Editing a minibinder against a Methylosinus DUF7710 protein

The target is a DUF7710 domain-containing protein from Methylosinus, or possibly one domain of it. Its site combines strands and loops with a short helical stretch, presenting aromatic side chains, histidines and several serines. The binder is a helical miniprotein of 86 residues.

Target sequence: MVDVWVFNGNSSRFPSAIFVSKDKAMQWASEKGLAGTLTKYPVDIPLYDYAIENGWFKPKSEKHCSSEFIGNFSSASQDHIHIGSEDPSC

Starting binder: SPLKRFLLKLDLEDMKAQALTIYRQLYRVGKKKGVSERVVSKVVNAFDRALKNGTEEVVKDLTDKEAKVLMGMLEEMVEAGQIPLQ

Modelled complex:
Amino acid sequence: MVDVWVFNGNSSRFPSAIFVSKDKAMQWASEKGLAGTLTKYPVDIPLYDYAIENGWFKPKSEKHCSSEFIGNFSSASQDHIHIGSEDPSC
Amino acid sequence: SPLKRFLLKLDLEDMKAQALTIYRQLYRVGKKKGVSERVVSKVVNAFDRALKNGTEEVVKDLTDKEAKVLMGMLEEMVEAGQIPLQ
């Protein structure tokens, strides 16, 4: 199974980078002085389904099964790193 | 604690299932309110631990002033309809 690391800036609505290598992602974020969240995702497995399979989430209402909820799903149980700002040249 | 009592009003299981969106929104709100990046990062990290491990984690990590900052940020998100109440 392949995992990727997705970077979202603290105020961003969308990710700005995706890496297979956690170390490369960390290095890039450090070099650019970025602040955001680096989050691990499985490839080809919807996160909603993955979270249910791993016991991170159990749907309890009609809302939890809605298209909107499924499409917006993320879990605090995903491996993730809160990256603070460093002051790079850029 | 006032923060712990406030957190019990929130649907934390629902928020855990939207965690990355919640964190980004907290950062936006913190910036809007003029909270320093260091304080925003600290309260968001503590809230992340509360979502993963329970509300006692947030009480342990934050001073009373920091707890008020997090409460204010979360209250603004509730007012904006961005997070649900129980």
């Amino acid at each position: 199974m392949v995992d990727v690391w997705v970077f979202n800036g603290n105020s961003s609505r969308f990710p700005s980078a995706i890496f297979v290598s956690k170390d490369k992602a960390m290095q890039w974020a450090s070099e650019k002085g970025l602040a955001g969240t680096l989050t691990k995702y499985p490839v080809d497995i919807p996160l909603y389904d993955y979270a249910i399979e791993n016991g991170w989430f159990k749907p309890k209402s009609e809302k939890h099964c809605s298209s909107e909820f499924i499409g917006n799903f993320s879990s605090a149980s995903q491996d993730h790193i809160h990256i603070g700002s460093e002051d790079p040249s850029c | 604690s006032p923060l712990k009592r406030f957190l019990l009003k929130l649907d934390l299981e629902d928020m855990k299932a939207q965690a990355l969106t919640i964190y980004r929104q907290l950062y936006r709100v913190g910036k809007k309110k003029g909270v320093s990046e260091r304080v925003v990062s600290k309260v968001v990290n503590a809230f992340d631990r509360a979502l993963k491990n329970g509300t006692e984690e947030v009480v342990k990590d934050l001073t009373d002033k920091e707890a008020k900052v997090l409460m204010g940020m979360l209250e603004e998100m509730v007012e904006a309809g961005q997070i649900p109440l129980q």

Every structure and binding effect described here is inferred by computation, and none has been observed experimentally.

At the start, the binder's second helix hydrogen bonds to target Ser74 and Ala76, largely through backbone, while its third helix lies against target His80 and His82. Each step edits the current lead, the best binder so far, and is compared with it.

The first step, K16N with R24K, leaves the prediction essentially unchanged. In the second helix, binder Asn16 keeps the backbone bond to target Ala76 and swaps a hydrogen bond with Ser77 for one with Ser75. Binder Lys24 reaches target Asn8 and the Ser12 backbone, where arginine only grazed the loop. These look like even trades, and neither is kept.

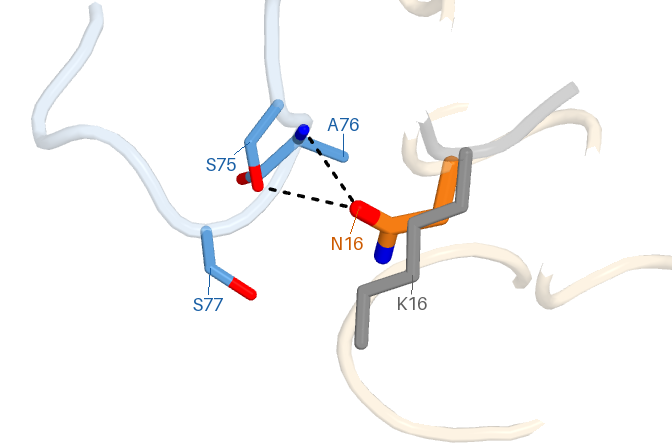
Binder edit K16N beside target Ser75, Ala76 and Ser77, with the old side chain in gray, the new in orange and target residues in blue. In every panel, a dashed line is a polar contact in that particular model; the description keeps to bonds found in a majority of the models.

A80V is predicted to be tolerated, with no advantage. The position lies in the binder's fifth helix, and neither side chain makes lasting contact with the target. The starting design remains the lead.

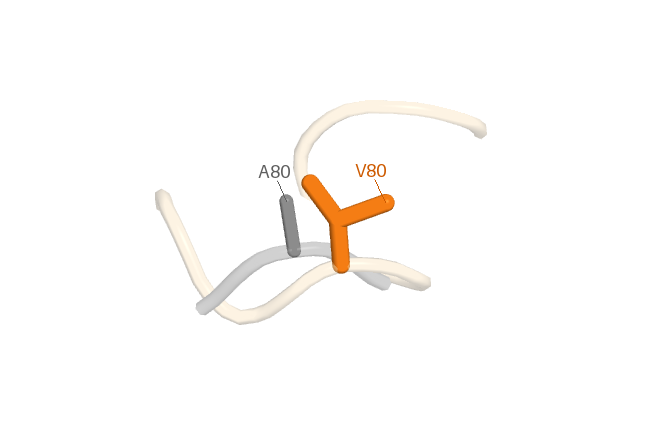
Binder edit A80V, with no target residue near enough to draw.

D48S with L51I ranks lower, and the complex can no longer be modelled with confidence. In the third helix, binder Asp48 had hydrogen bonded to target His80 and His82, and Leu51 had rested against target Ala76. Serine may be too short to bridge the histidines, but the isoleucine could also be responsible. Both are dropped.

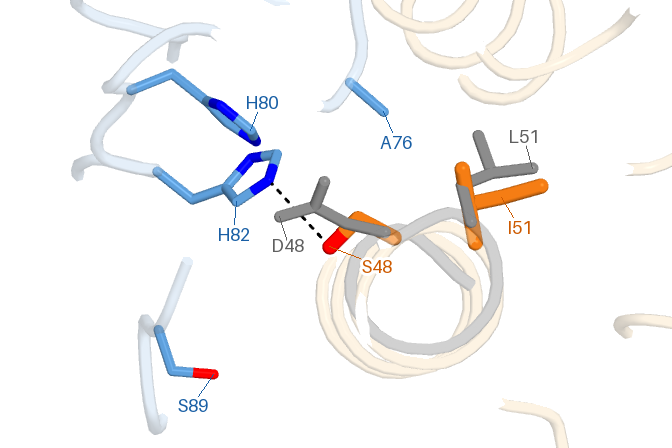
Binder edits D48S and L51I near target Ala76, His80 and His82.

R38W gives a predicted gain. The arginine, in the binder's third helix, had no stable partner, whereas tryptophan lies against target Glu86 and Asp87. Although these residues are acidic, a broad ring seems to settle on their loop better than a flexible positive chain. Trp38 joins the lead.

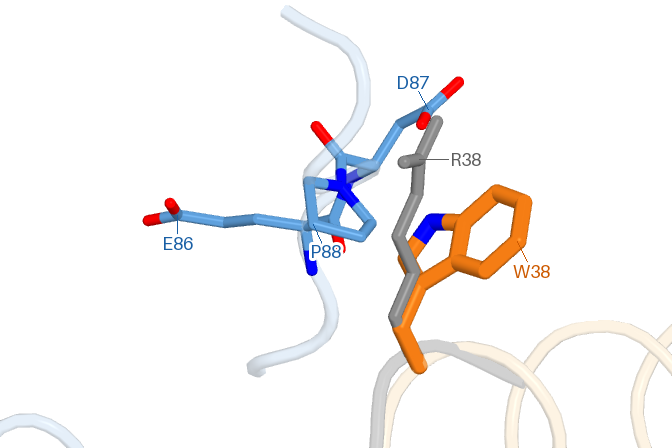
Binder edit R38W beside target Glu86, Asp87 and Pro88.

Q18K with A19G is predicted to be severely damaging, and no reliable bound arrangement emerges. Both original binder residues made backbone bonds to target Ser74, and Ala19 also touched target Ser75 and Ala76. Glycine removes that methyl group and may loosen the second helix, though the lysine's share is unknown. The pair is discarded.

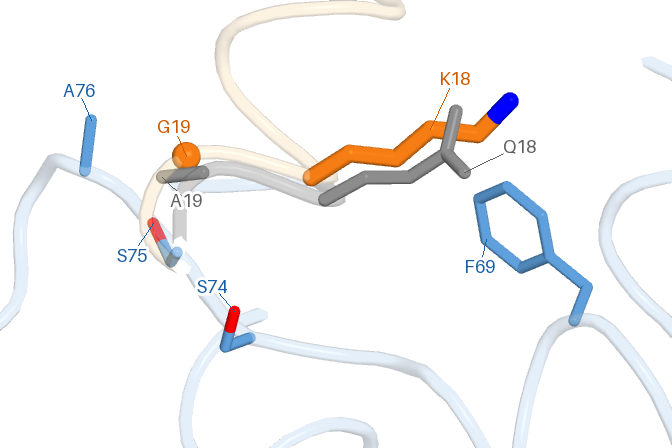
Binder edits Q18K and A19G near target Phe69, Ser74, Ser75 and Ala76.

With A17F and R24M, the design falls far behind in the prediction. Binder Ala17 had nestled among target Phe57, Phe69 and Phe73. Phenylalanine loses Phe69 and reaches target Trp56 and Ser75, while binder Met24 keeps arginine's contacts with target Ser11, Ser12 and Arg13. Crowding at 17 is the likelier cause, but it is not isolated. Neither edit stays.

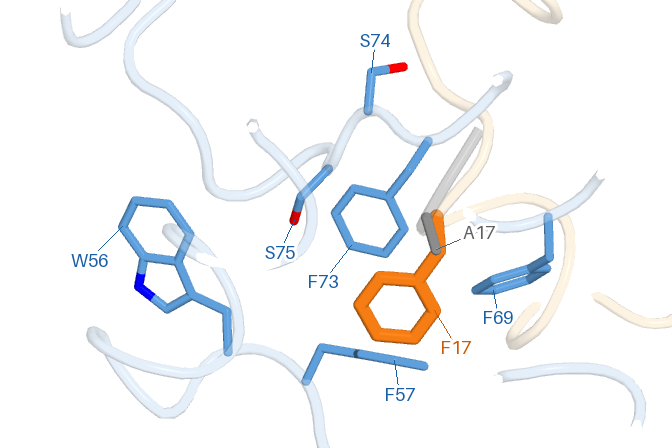
Binder edit A17F among target Trp56, Phe57, Phe69 and Phe73.

W38R with N45F ranks about level with the current lead, which stands. Binder Arg38 touches target Glu86 but loses Asp87, and Phe45, further along the third helix, meets target His82 as asparagine did. Since tryptophan alone was favored at 38, the phenylalanine may be making up for its removal.

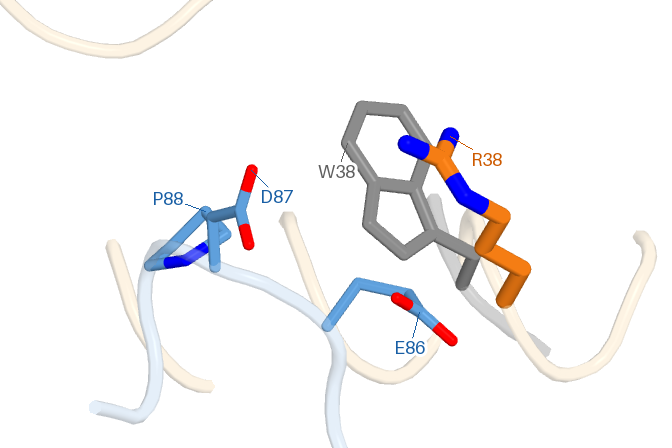
Binder edit W38R beside target Glu86, Asp87 and Pro88.

Y27D makes no appreciable difference to the prediction and is not adopted. In the binder's second helix, aspartate keeps tyrosine's contact with target Asn10 and adds a hydrogen bond to Ser11. A small polar group apparently serves as well as a ring here.

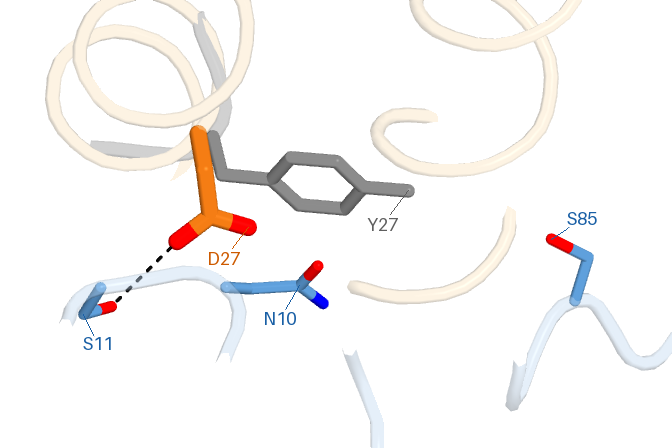
Binder edit Y27D near target Asn10 and Ser11.

Q18V with K52H brings a large predicted loss. Binder Val18 retains the backbone bond to target Ser74. In the third helix, His52 keeps lysine's contact with target Ala76, adds a bond to its backbone and touches Ser77. A few peripheral contacts disappear, hardly enough to explain the drop. Valine's poor fit to helices might contribute, and both edits are left behind.

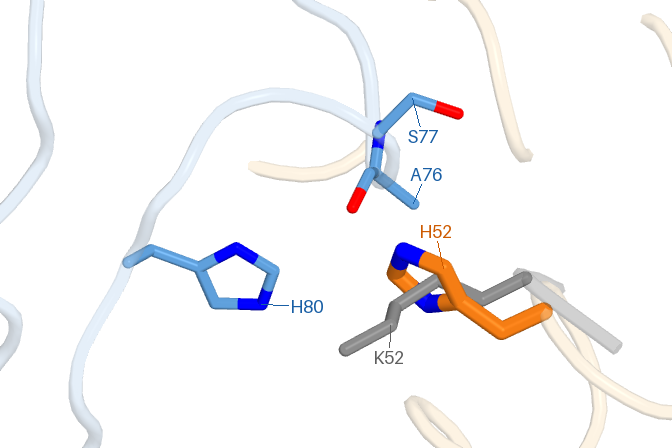
Binder edit K52H near target Ala76, Ser77 and His80.

R24Y with Y27H comes out ahead in the prediction. Binder Tyr24 covers target Ser11, Ser12 and Arg13 as arginine did, but without placing a positive charge beside Arg13. Binder His27 adds a hydrogen bond to the existing contact with target Asn10. Either change could help, and both are carried forward.

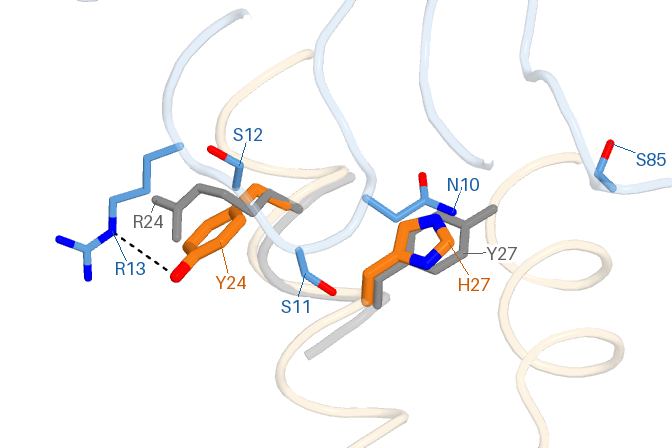
Binder edits R24Y and Y27H along target Asn10, Ser11, Ser12 and Arg13.

Y24A is expected to hurt. Binder Ala24 only brushes target Asn10 and Ser12, giving up the ring's coverage of Ser11 through Arg13. Alanine is also neutral, so tyrosine appears to offer useful surface beyond relieving charge repulsion. The lead keeps it.

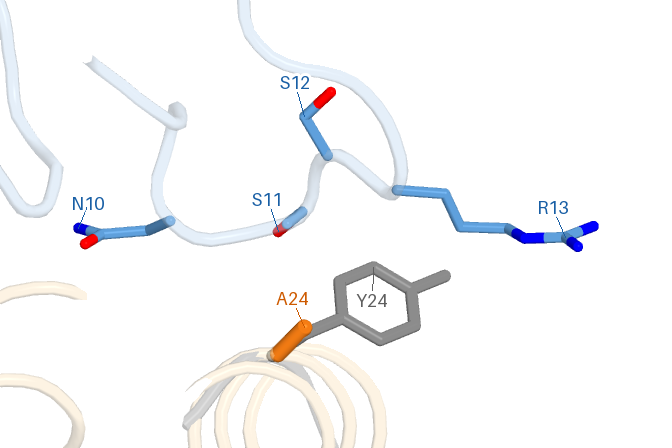
Binder edit Y24A near target Asn10, Ser11, Ser12 and Arg13.

Y23W with K52R is predicted to be advantageous. In the second helix, binder Trp23 gives up tyrosine's hydrogen bond to target His80 but spans Thr37, Ala76 and His82. Binder Arg52 stays against target Ala76 and loses lysine's contact with His80. The wider ring is a plausible source of the gain, though the edits are not separated. Both enter the lead.

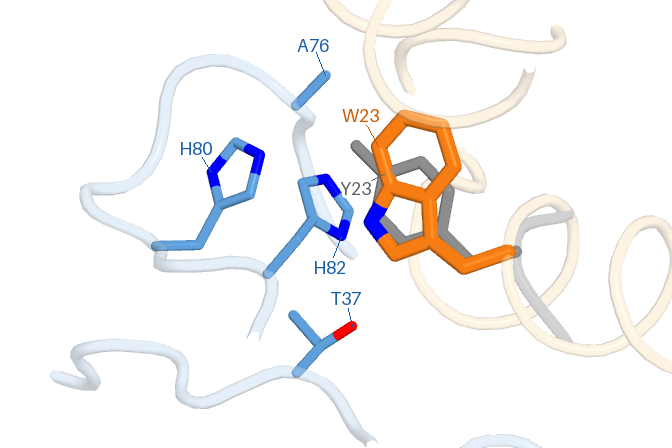
Binder edit Y23W among target Thr37, Ala76, His80 and His82.

D14N with Y24K comes out behind in the prediction. Binder Asn14, in the second helix, still hydrogen bonds to target His64 but cannot make aspartate's salt bridge to Lys63. Binder Lys24 trades the ring's broad contact for bonds to target Asn8 and the Ser12 backbone. Either loss could matter, and the lead is unchanged.

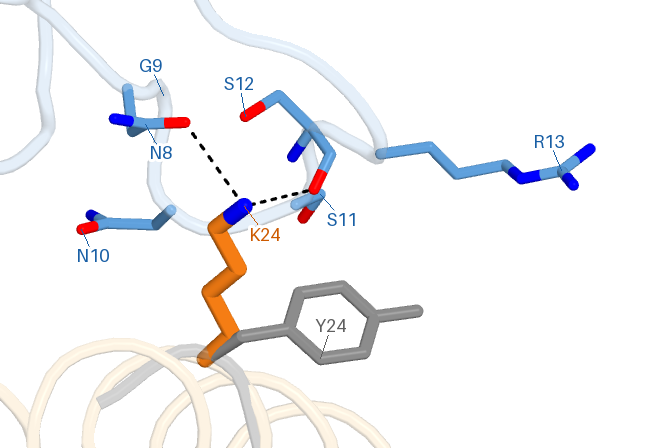
Binder edit Y24K near target Asn8, Ser11, Ser12 and Arg13.

Y24N produces a predicted loss. Binder Asn24 hydrogen bonds to the backbone of target Ser12 but no longer covers the loop. That polar bond seems a poor substitute for the ring, so tyrosine stays.

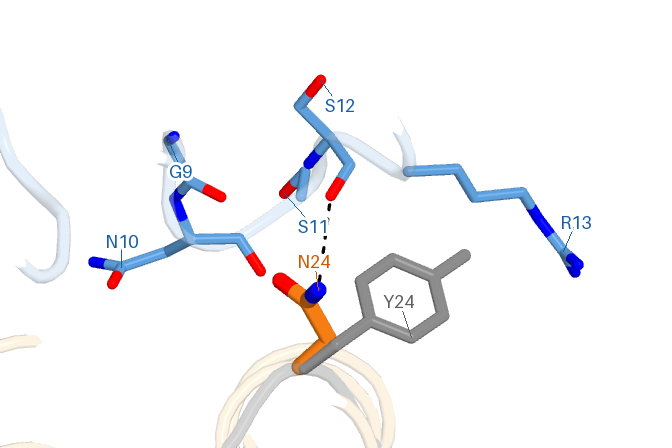
Binder edit Y24N near target Ser11, Ser12 and Arg13.

A19L with E37D ranks far lower. Binder Leu19 preserves alanine's contacts and extends to target His80, while the shorter Asp37, in the third helix, loses glutamate's hydrogen bond to target Ser85. Binder Lys16 also loses its bond to target Ser77. Leucine may be too bulky this close to the target backbone, but the contacts do not settle it. Neither edit is retained.

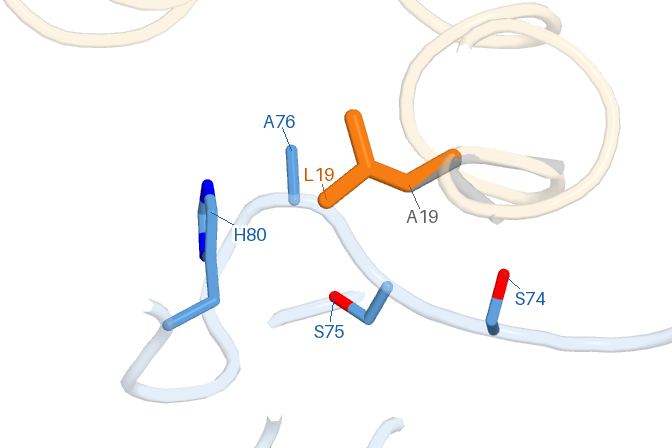
Binder edit A19L beside target Ser74, Ser75, Ala76 and His80.

For Y24I, the prediction is again a loss. Binder Ile24 touches target Ser12 and Arg13 but misses Ser11. Hydrophobicity alone appears insufficient, and tyrosine, with its longer reach and flat face, remains.

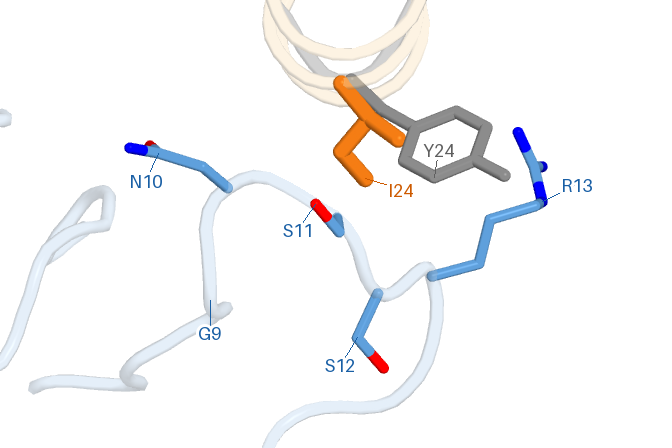
Binder edit Y24I near target Ser11, Ser12 and Arg13.

D14W with N45E ranks higher. Binder Trp14 abandons aspartate's bonds to target Lys63 and His64 and lies against Phe69, while binder Asp11 takes over the Lys63 salt bridge. Binder Gln18 gains contacts with target Phe69 and Asn72, and Glu45 still meets target His82. Adding aromatic contact while preserving a charge pair could explain the gain, although glutamate may contribute. Both edits are kept.

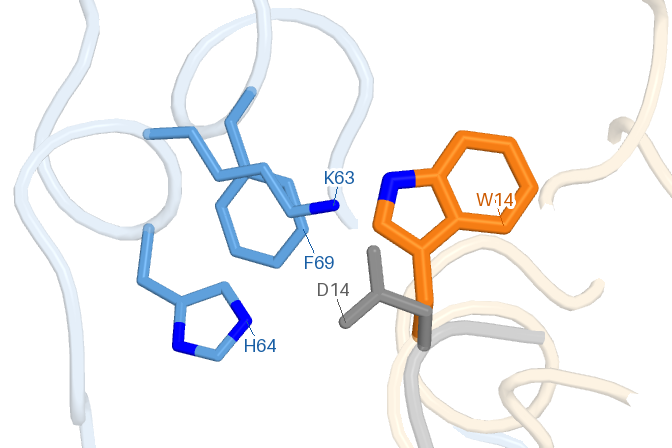
Binder edit D14W near target Lys63, His64 and Phe69.

A17T with W38R is predicted to be damaging. Binder Thr17 keeps alanine's contacts, but Arg38 loses tryptophan's hold on target Glu86, Asp87 and Pro88. The binder's Asp11 salt bridge and Trp14 contact also vanish, perhaps because threonine nudges the helix. The blame cannot be divided, and both are dropped.

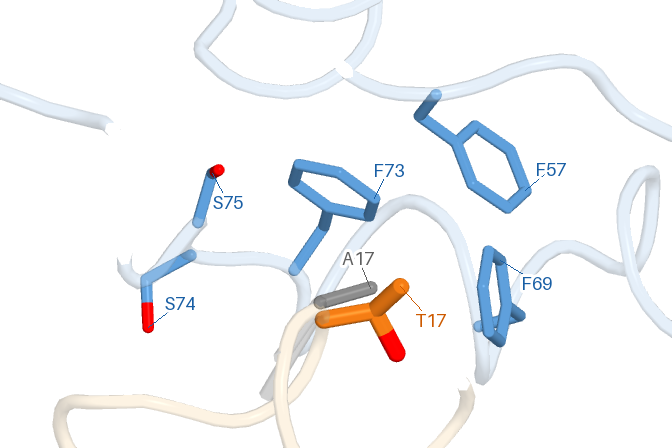
Binder edit A17T among target Phe57, Phe69, Phe73 and Ser74.

The best design overall carries D14W, Y23W, R24Y, Y27H, R38W, N45E and K52R. It ranks far above the start, and its interface is predicted with confidence.

Final binder: SPLKRFLLKLDLEWMKAQALTIWYQLHRVGKKKGVSEWVVSKVVEAFDRALRNGTEEVVKDLTDKEAKVLMGMLEEMVEAGQIPLQ

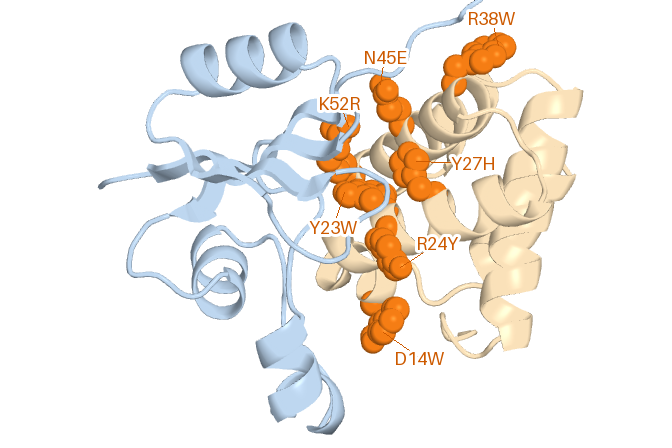
The final complex, with the target in pale blue, the binder in pale orange and side chains that differ from the start as orange spheres.

Against this target, the predictions favor a close backbone fit flanked by aromatic side chains. Binder residues 16 to 20 carry the hydrogen bonds to target Ser74 and Ala76. Alanine looks safest at binder positions 17, among the target's phenylalanines, and 19, with glutamine between them. Every substitution at these three positions ranks lower, though always with a second edit present.

The clearest preferences are for binder Tyr24 across target Ser11 to Arg13, where alanine, asparagine and isoleucine each fall short, and binder Trp38 against target Glu86 to Pro88. Paired edits also support tryptophans at binder positions 14 and 23, facing target Phe69 and His82 respectively, along with binder His27, Glu45 and Arg52. The modelled interface retains binder Asp48 between target His80 and His82 and an acidic partner for target Lys63. The predictions argue against crowding the central fit, putting glycine into it, or trading a well-seated ring at 24 for a lone hydrogen bond.